# Designing a minibinder against CutA: a charged rim around a greasy patch

The target is CutA, the bacterial divalent-cation tolerance protein. The site used here poses a mixed chemical problem: lysines and exposed backbone sit close to an aromatic ring and a few aliphatic side chains. A binder has to answer the positive charge and still bury nonpolar surface. The starting design is a 74-residue minibinder that places three helices and their connecting loops against this site.

Target (CutA) sequence: MSSRKIVLAYCTFPDRETAARICEILVREGTIACANVTTPHLAIYAWQGQVHKEEESAAWLKTTTTKKAALKERIRAIHPYQNPCLIFLDICDGLPDFLKWVYVQSL

Starting binder sequence: GKATEEFAEAMKKFFDEEMSSDDKEVKEWVLDDDEKESKEIVRVFAKRHGFEEVPFEEALKIFKELAKEYKALQ

This is the structural model for those sequences.
Amino acid sequence: MSSRKIVLAYCTFPDRETAARICEILVREGTIACANVTTPHLAIYAWQGQVHKEEESAAWLKTTTTKKAALKERIRAIHPYQNPCLIFLDICDGLPDFLKWVYVQSL
Amino acid sequence: GKATEEFAEAMKKFFDEEMSSDDKEVKEWVLDDDEKESKEIVRVFAKRHGFEEVPFEEALKIFKELAKEYKALQ
């Protein structure tokens, strides 16, 4: 059965090196259990009346519902963007041992 | 010692919070009496909450005693 205790977060960064550095901090602190840092992607967005195309990297973060507030605060404090992308997705199901591992590592 | 008593208080609060949850899987994870899993929970909790100075075997004993108490209340 799914665990309402576990959440997935998506966060973007200016480059892979920044993503890796910040995710390592978050893992060491126990704010997240783990992260998957992606290869660079093209970000397309509107700003000040123009469409911008920028190379970015993303990370998928696994943590618990109780850590959502801490994760938001830490990202706001150490992320280089003024308004970084950080969004959460509920997890409807997963392999039980993996969900348990995420729970334990995020205590 | 004082650190051990503080750990016991923190661990009791942890059990109270997790056992008040509607998430049956979380309750099962916390109350599981597997030795390897109990050790990992204690190791991670002690590190993350500043209880590294508590001798590990004392911390583990406290955890197991609380798990037994809370399991009996279920």

On the target, Lys5 and Lys100 supply positive charge, Ser3 to Lys5 offer backbone hydrogen-bonding groups, and Tyr103, Val104 and Leu107 form the nonpolar part. In the starting design, helix 1 and the loop after it face Lys5 and its neighbours, helix 2 covers Tyr103, and helix 3 runs along Val104, Gln105 and Leu107.

All structures and binding effects on this page are computed predictions, not measurements. Each step is compared with the template, meaning the best design so far.

## 1. Glu18 to Lys and Val30 to Leu

Binder Glu18, on helix 1, forms a salt bridge with target Lys5 and hydrogen-bonds to and packs against Tyr103. Val30, on helix 2, also packs on Tyr103. With both mutations, the modelled interaction gets weaker, and the template stays as it is. Lys18 keeps only a marginal contact with Tyr103, and Leu30 has no lasting one. A likely reason is that Lys18 puts a positive charge near Lys5, though the pair does not isolate it.

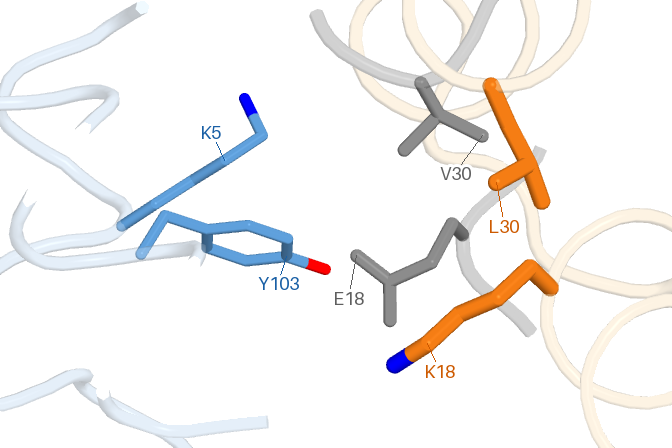
Glu18 to Lys and Val30 to Leu, with the old side chains in gray, the new ones in orange and target residues Lys5 and Tyr103 in blue. Only one of the repeated predictions is pictured each time, with dashes for its possible hydrogen bonds; the text counts only contacts that most of the models share.

## 2. Arg43 to His and Arg48 to Met

Both residues lie on helix 3. Arg43 only grazes target Gln105, whereas Arg48 packs on Glu29, Gly30 and Leu107 and its side chain hydrogen-bonds to the backbone of Gln105. The double mutant is much less likely to bind, by the model, and is dropped. No reliable placement emerges, so there are no new contacts to read. Met48 cannot replace arginine's polar contact, which may contribute.

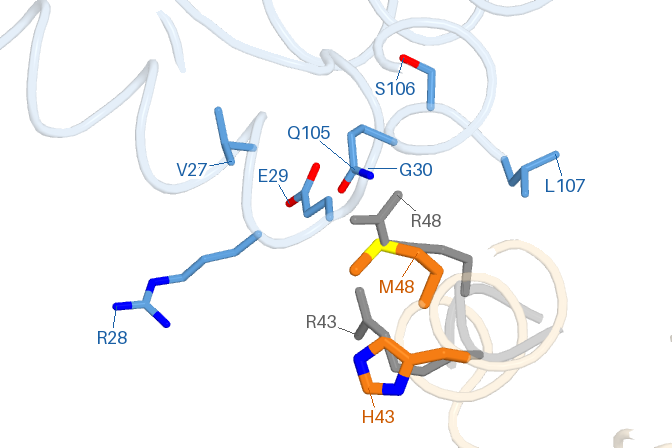
Arg43 to His and Arg48 to Met, near target residues Arg28, Glu29, Gly30, Gln105 and Leu107.

## 3. Glu18 to Gln and Arg48 to Tyr

This step changes the Lys5 partner on helix 1 and the arginine that reaches Glu29, Gly30, Leu107 and the Gln105 backbone from helix 3. Predicted binding is sharply reduced, and the template is kept. The model finds no dependable pose. Gln18 is neutral and cannot form the salt bridge with Lys5, a plausible part of the loss, but the two mutations cannot be separated.

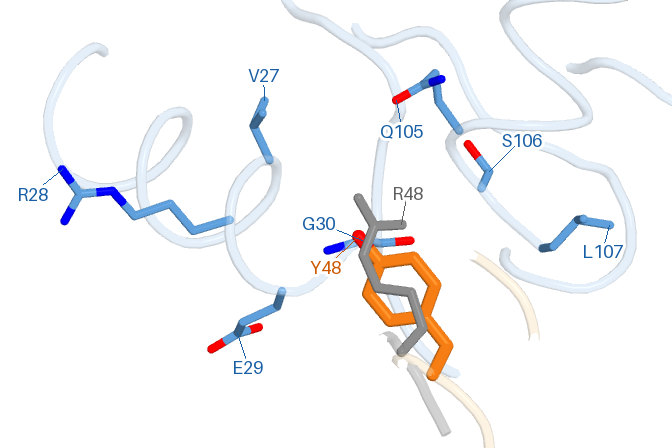
Arg48 to Tyr, near target residues Glu29, Gly30, Gln105 and Leu107.

## 4. Glu25 to Ala

Glu25 sits on helix 2, where its side chain hydrogen-bonds to the backbone of target Ser3. Replacing it with alanine improves the modelled interface, and Ala25 is carried forward in the template. Ala25 now packs on target Met1, as does the binder's Glu28, while Asp23 adds packing on Ser3. The small nonpolar side chain probably suits Met1 better than a charged one, and here the mutation stands alone.

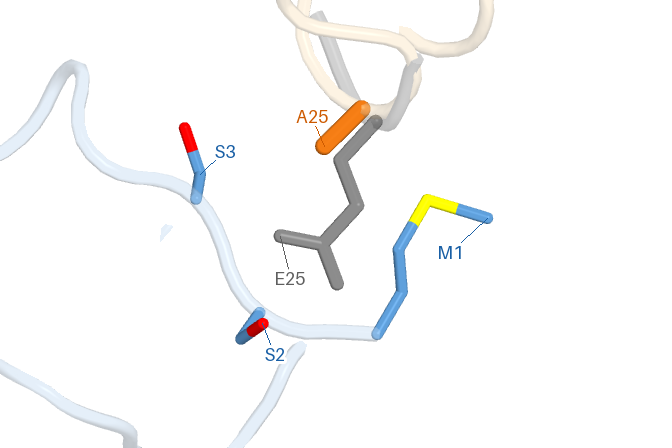
Glu25 to Ala, with target residues Met1, Ser2 and Ser3.

## 5. Phe14 to Tyr and Arg48 to Tyr

Phe14, on helix 1, packs on target Leu107. Arg48 approaches the same leucine from helix 3, along with Glu29, Gly30 and the Gln105 backbone. Made together on the Ala25 template, the two tyrosines leave a design far less likely to bind, by the model, so neither is kept. With no trustworthy pose, the contacts explain little. Phe14 to Tyr does add a polar group beside a leucine, which may be unfavourable.

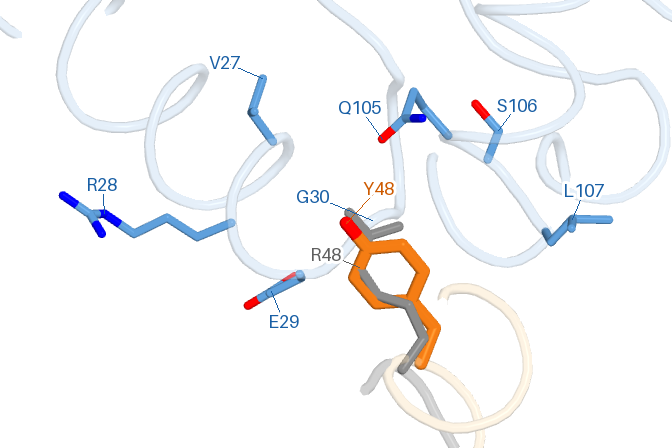
Arg48 to Tyr, near target residues Glu29, Gly30, Gln105 and Leu107.

## 6. Val44 to Trp and Arg48 to Leu

Val44 lies on helix 3 and packs on target Val104 and Gln105; Arg48, one turn further along, has the contacts already described. The modelled interface deteriorates badly with this pair, and the template does not change. The prediction gives no settled arrangement. Tryptophan is much larger than valine and may not fit the space at position 44, but the loss of Arg48 could matter as much.

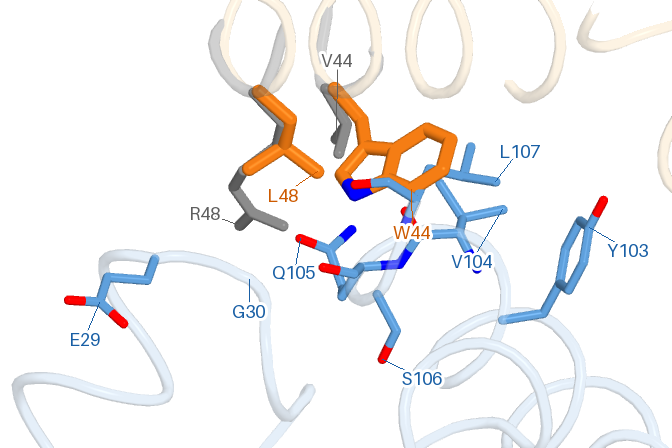
Val44 to Trp and Arg48 to Leu, laid onto the earlier design's pose, near target residues Gly30, Val104, Gln105 and Leu107.

## 7. Phe14 to Trp and Asp23 to His

Phe14 packs on target Leu107. Asp23, in the loop between helices 1 and 2, touches Ser3 and hydrogen-bonds through its side chain to the backbone of Arg4 and Lys5. The double mutation greatly weakens the modelled interaction and is not retained. Trp14 still packs on Leu107, but His23 only skims Met1 and Lys5, and Trp29 gives up its packing on Ser3. The likelier culprit is the lost aspartate, whose negative charge suits this basic stretch.

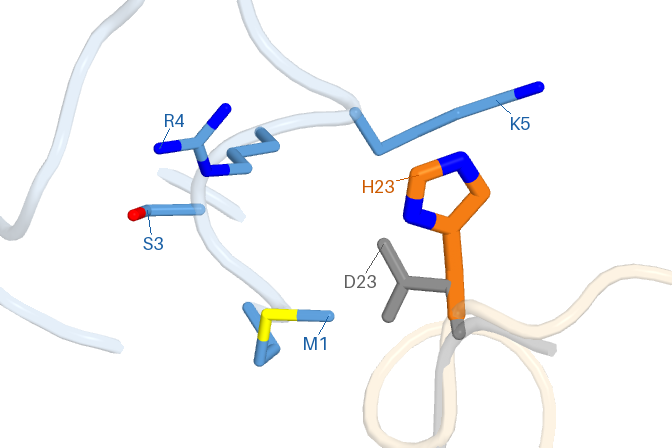
Asp23 to His, with target residues Met1, Ser3, Arg4 and Lys5.

## 8. Glu18 to Gln and Asp23 to Gly

Both positions face the target's Lys5 region: Glu18 through its salt bridge and its contacts with Tyr103, Asp23 through hydrogen bonds to Ser3 and to the backbone of Arg4 and Lys5. Changing them together causes a large drop in predicted binding, and the template stands. The modelled pose is unreliable. Two acidic side chains disappear beside a positively charged stretch, which offers a reasonable explanation without dividing the blame.

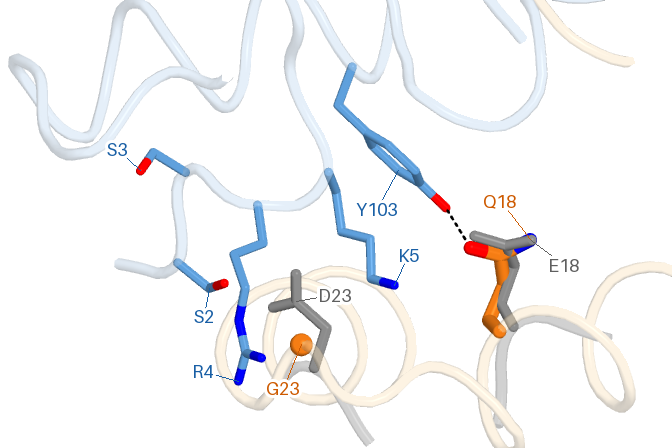
Glu18 to Gln and Asp23 to Gly, near target residues Ser3, Arg4, Lys5 and Tyr103.

## 9. Glu37 to Phe and Arg48 to Met

Glu37, at the start of helix 3, packs on target Lys100 and forms a salt bridge with it. Arg48 holds Glu29, Gly30, Leu107 and the Gln105 backbone. By the model, the variant is much less likely to bind, and it is set aside. Phe37 packs on Lys100 and Val104, while Met48 keeps only Gly30. The binder's Asp32 also loses its salt bridge with Lys100. Trading charged side chains for nonpolar ones probably leaves polar partners unsatisfied.

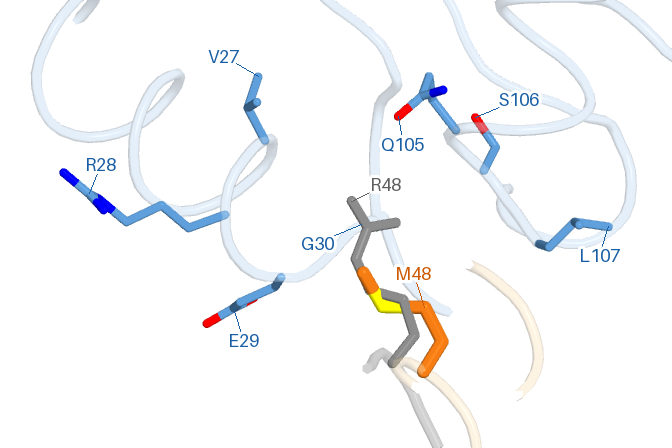
Arg48 to Met, near target residues Glu29, Gly30, Gln105 and Leu107.

## 10. Glu40 to Trp and Arg48 to Asn

On helix 3, Glu40 hydrogen-bonds to target Gln105, and Arg48 makes its packing contacts and its hydrogen bond to the Gln105 backbone. Together, these mutations strengthen the modelled interaction, and both Trp40 and Asn48 enter the template. Trp40 packs on Trp101 and Val104 and still hydrogen-bonds to Gln105. Asn48 hydrogen-bonds to the backbone of Gln105 and Leu107. Added aromatic surface alongside a retained polar contact may explain the gain, although the salt bridge from Asp32 to Lys100 is lost.

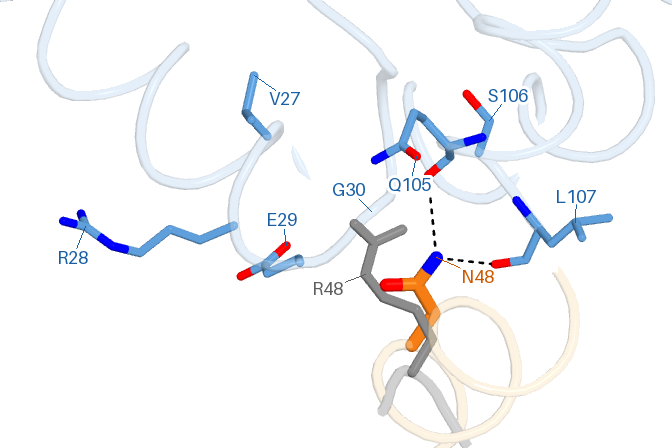
Arg48 to Asn, near target residues Arg28, Gly30, Gln105 and Leu107.

## 11. Ala25 to Pro and Ile41 to Val

Ala25 packs on target Met1 from helix 2, and Ile41 packs on Val104 and Leu107 from helix 3. With both changed, predicted binding falls steeply, and the template keeps Ala25 and Ile41. Pro25 has no lasting target contact, and Val41 holds Leu107 but not Val104. Proline often disturbs a helix, so it is a suspect, but the smaller Val41 may also cost contact.

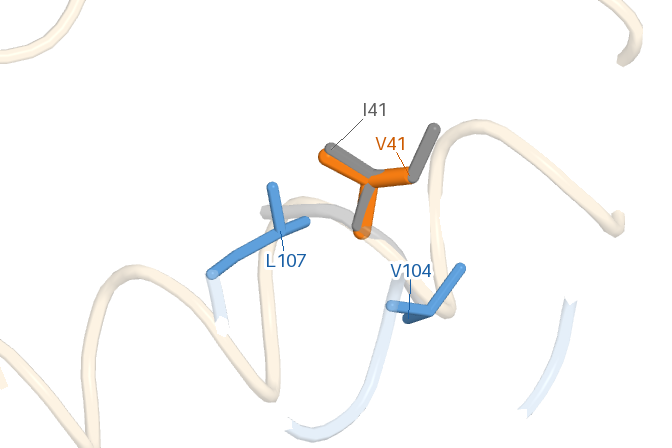
Ile41 to Val, with target residues Val104 and Leu107.

## 12. Ser21 to Gly and Glu37 to Asp

Ser21 is a loop residue with no lasting target contact, while Glu37 forms a salt bridge with target Lys100. The modelled interface improves with this pair, and Gly21 and Asp37 join the template. Gly21 still touches nothing on the target, and Asp37 keeps the salt bridge. Charge is conserved at position 37, but the contacts do not account for the gain.

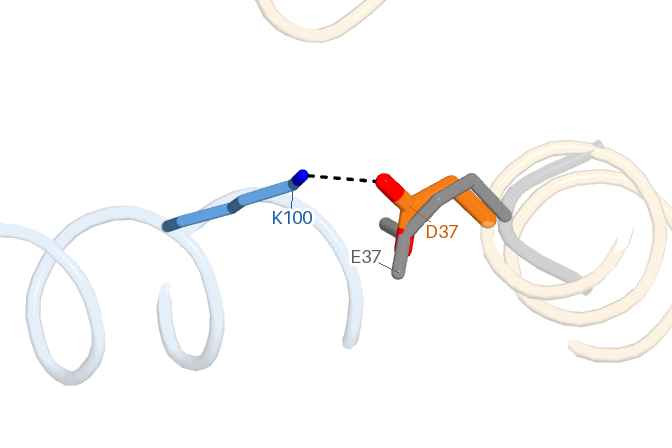
Glu37 to Asp, with target residue Lys100.

## 13. Ile41 to Tyr

Ile41 packs on target Val104 and Leu107 from helix 3. As a single change, tyrosine makes binding far less likely, by the model, and isoleucine stays. Tyr41 actually gains contacts: it packs on Lys100, Val104 and Leu107 and hydrogen-bonds to Lys100. Meanwhile, Asp23 loses its contacts with Ser3 and the Arg4 backbone. The larger side chain may cost the fit elsewhere.

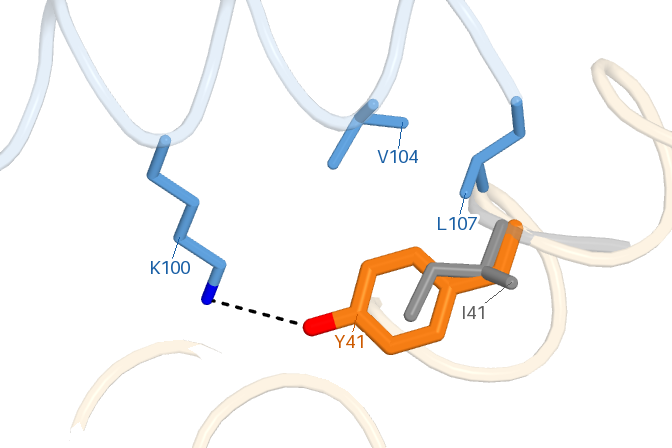
Ile41 to Tyr, with target residues Lys100, Val104 and Leu107.

## 14. Ala3 to Glu and Glu5 to Lys

Both residues are near the start of helix 1, and neither has a lasting contact with the target. Predicted binding is essentially unchanged, so the template remains as it was. Glu3 and Lys5 of the binder touch nothing on the target either, which fits the flat result.

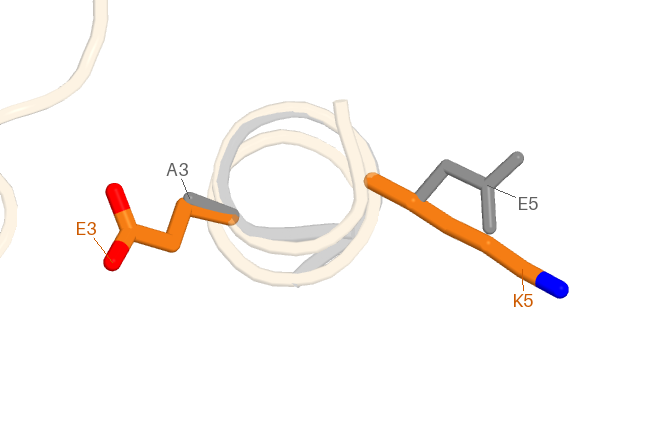
Ala3 to Glu and Glu5 to Lys on the binder, with no target residue close enough to be drawn.

## 15. Glu18 to Arg

Glu18 pairs with target Lys5 and contacts Tyr103. Here it changes alone, and the modelled interaction becomes much weaker; glutamate is kept. Arg18 turns up against Thr66, packing on it and hydrogen-bonding to it, while Asp23 loses Ser3 and the Arg4 backbone. Repulsion between Arg18 and Lys5 is the probable reason.

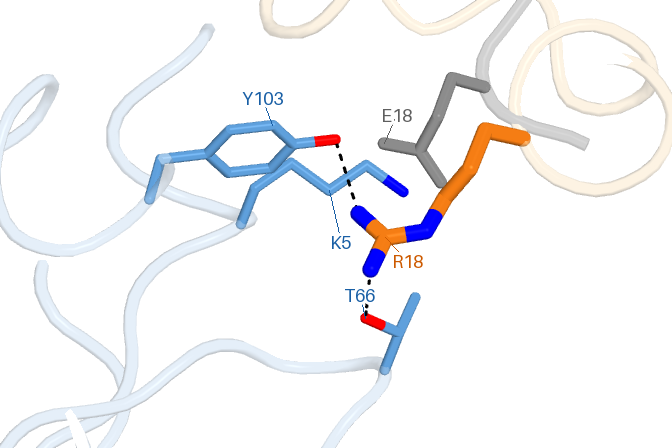
Glu18 to Arg, with target residues Lys5, Thr66 and Tyr103.

## 16. Ile41 to Tyr and His49 to Asn

Ile41 packs on target Val104 and Leu107, and His49, further along helix 3, hardly meets Leu107. The pair brings a severe loss in predicted binding, and the template is retained. Tyr41 packs on the same two residues as isoleucine, and Asn49 gains a hydrogen bond to the Leu107 backbone. Asp23, however, loses its contacts with Ser3 and Arg4. The bulk of Tyr41 may again be hard to accommodate.

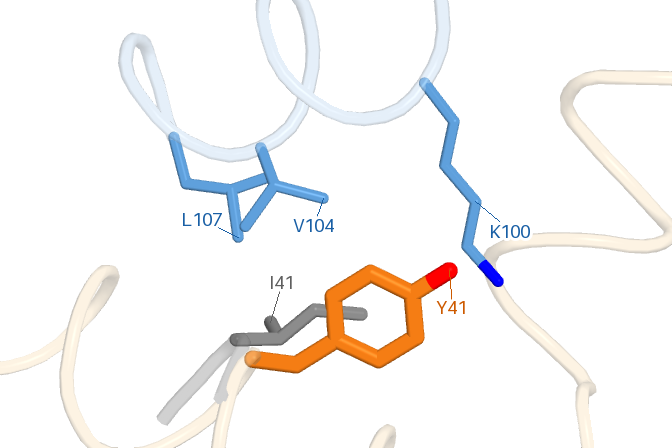
Ile41 to Tyr, with target residues Lys100, Val104 and Leu107.

## 17. Val26 to Met

Val26, on helix 2, packs on target Lys5 and Tyr103. Methionine in its place leaves the design less likely to bind, by the model, and valine stays. The predicted pose shifts: Met26 keeps Tyr103 only, Glu18 exchanges its Lys5 salt bridge for a hydrogen bond to Ser3, and Asp23 loses Ser3. The longer side chain probably does not fit where valine does.

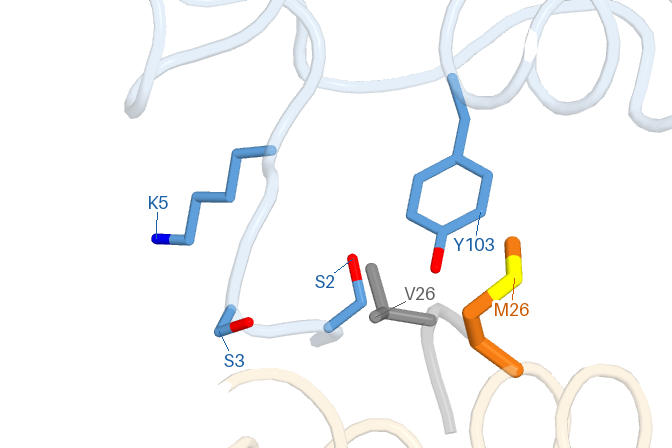
Val26 to Met, with target residues Ser3, Lys5 and Tyr103.

## 18. Asp34 to Asn and Val44 to Ile

Asp34 is a loop residue without a lasting target contact; Val44 packs on target Val104 and Gln105. Modelled binding stays about level, and the template is not replaced. Asn34 remains clear of the target, and Ile44 packs on the same two residues as valine, as might be expected from two similar aliphatic side chains.

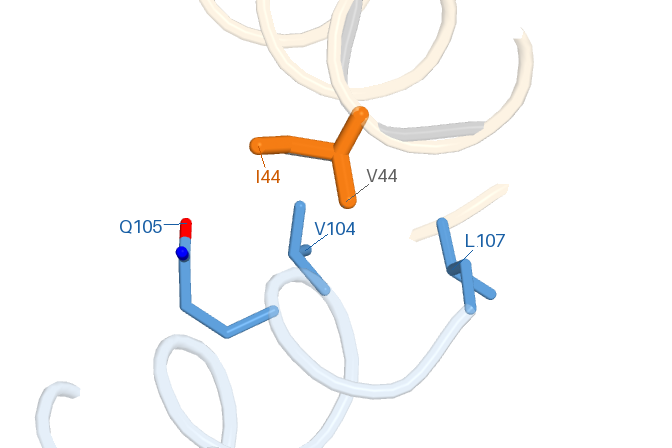
Val44 to Ile, with target residues Val104, Gln105 and Leu107.

## The resulting design

The best design is the template set in step 12. It carries Gly21, Ala25, Asp37, Trp40 and Asn48, and its predicted binding is far better than that of the starting design.

Final binder sequence: GKATEEFAEAMKKFFDEEMSGDDKAVKEWVLDDDEKDSKWIVRVFAKNHGFEEVPFEEALKIFKELAKEYKALQ

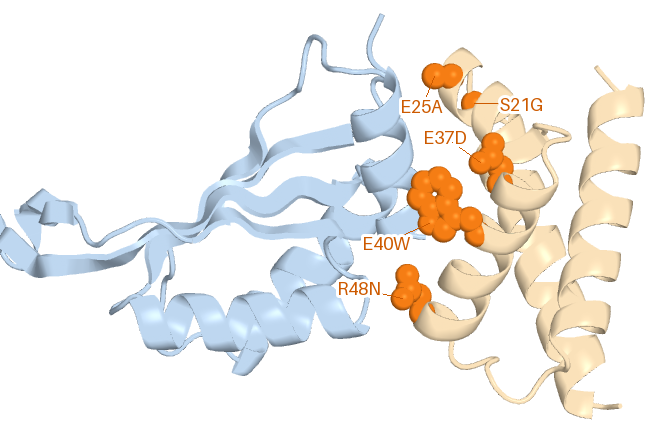
The whole final complex, with the target in pale blue, the binder in pale orange and the side chains that differ from the start as orange spheres.

## What this target wants from a binder

The predictions favor acidic side chains opposite the target's basic residues. Position 18 has the clearest case: arginine alone does great harm, and the lysine and glutamine variants also lose, though in pairs. Aspartate at 23 looks valuable beside Ser3 to Lys5, but both of its replacements came with a second mutation. At 37, an acid facing Lys100 is the safer choice; aspartate appears in an improved pair and phenylalanine in a poor one.

The nonpolar positions favor side chains of the right size. Valine at 26 is preferred to methionine, and isoleucine at 41 to tyrosine, both shown by single changes. Position 44 tolerates valine or isoleucine, while tryptophan there is doubtful. Phenylalanine at 14 is best left alone, since tyrosine and tryptophan were tested only in losing pairs. Alanine at 25 is a supported gain over glutamate.

Along helix 3, tryptophan at 40 and asparagine at 48 work well as a pair, with their separate shares unknown. Position 48 seems to need a side chain that can bond to the Gln105 backbone; methionine, leucine and tyrosine all appear in failing pairs. What the predictions advise against is positive charge near Lys5, oversized side chains at 26 and 41, and judging a mutation by its own new contacts alone: Tyr41 gains some while the loop around Asp23 loses its hold.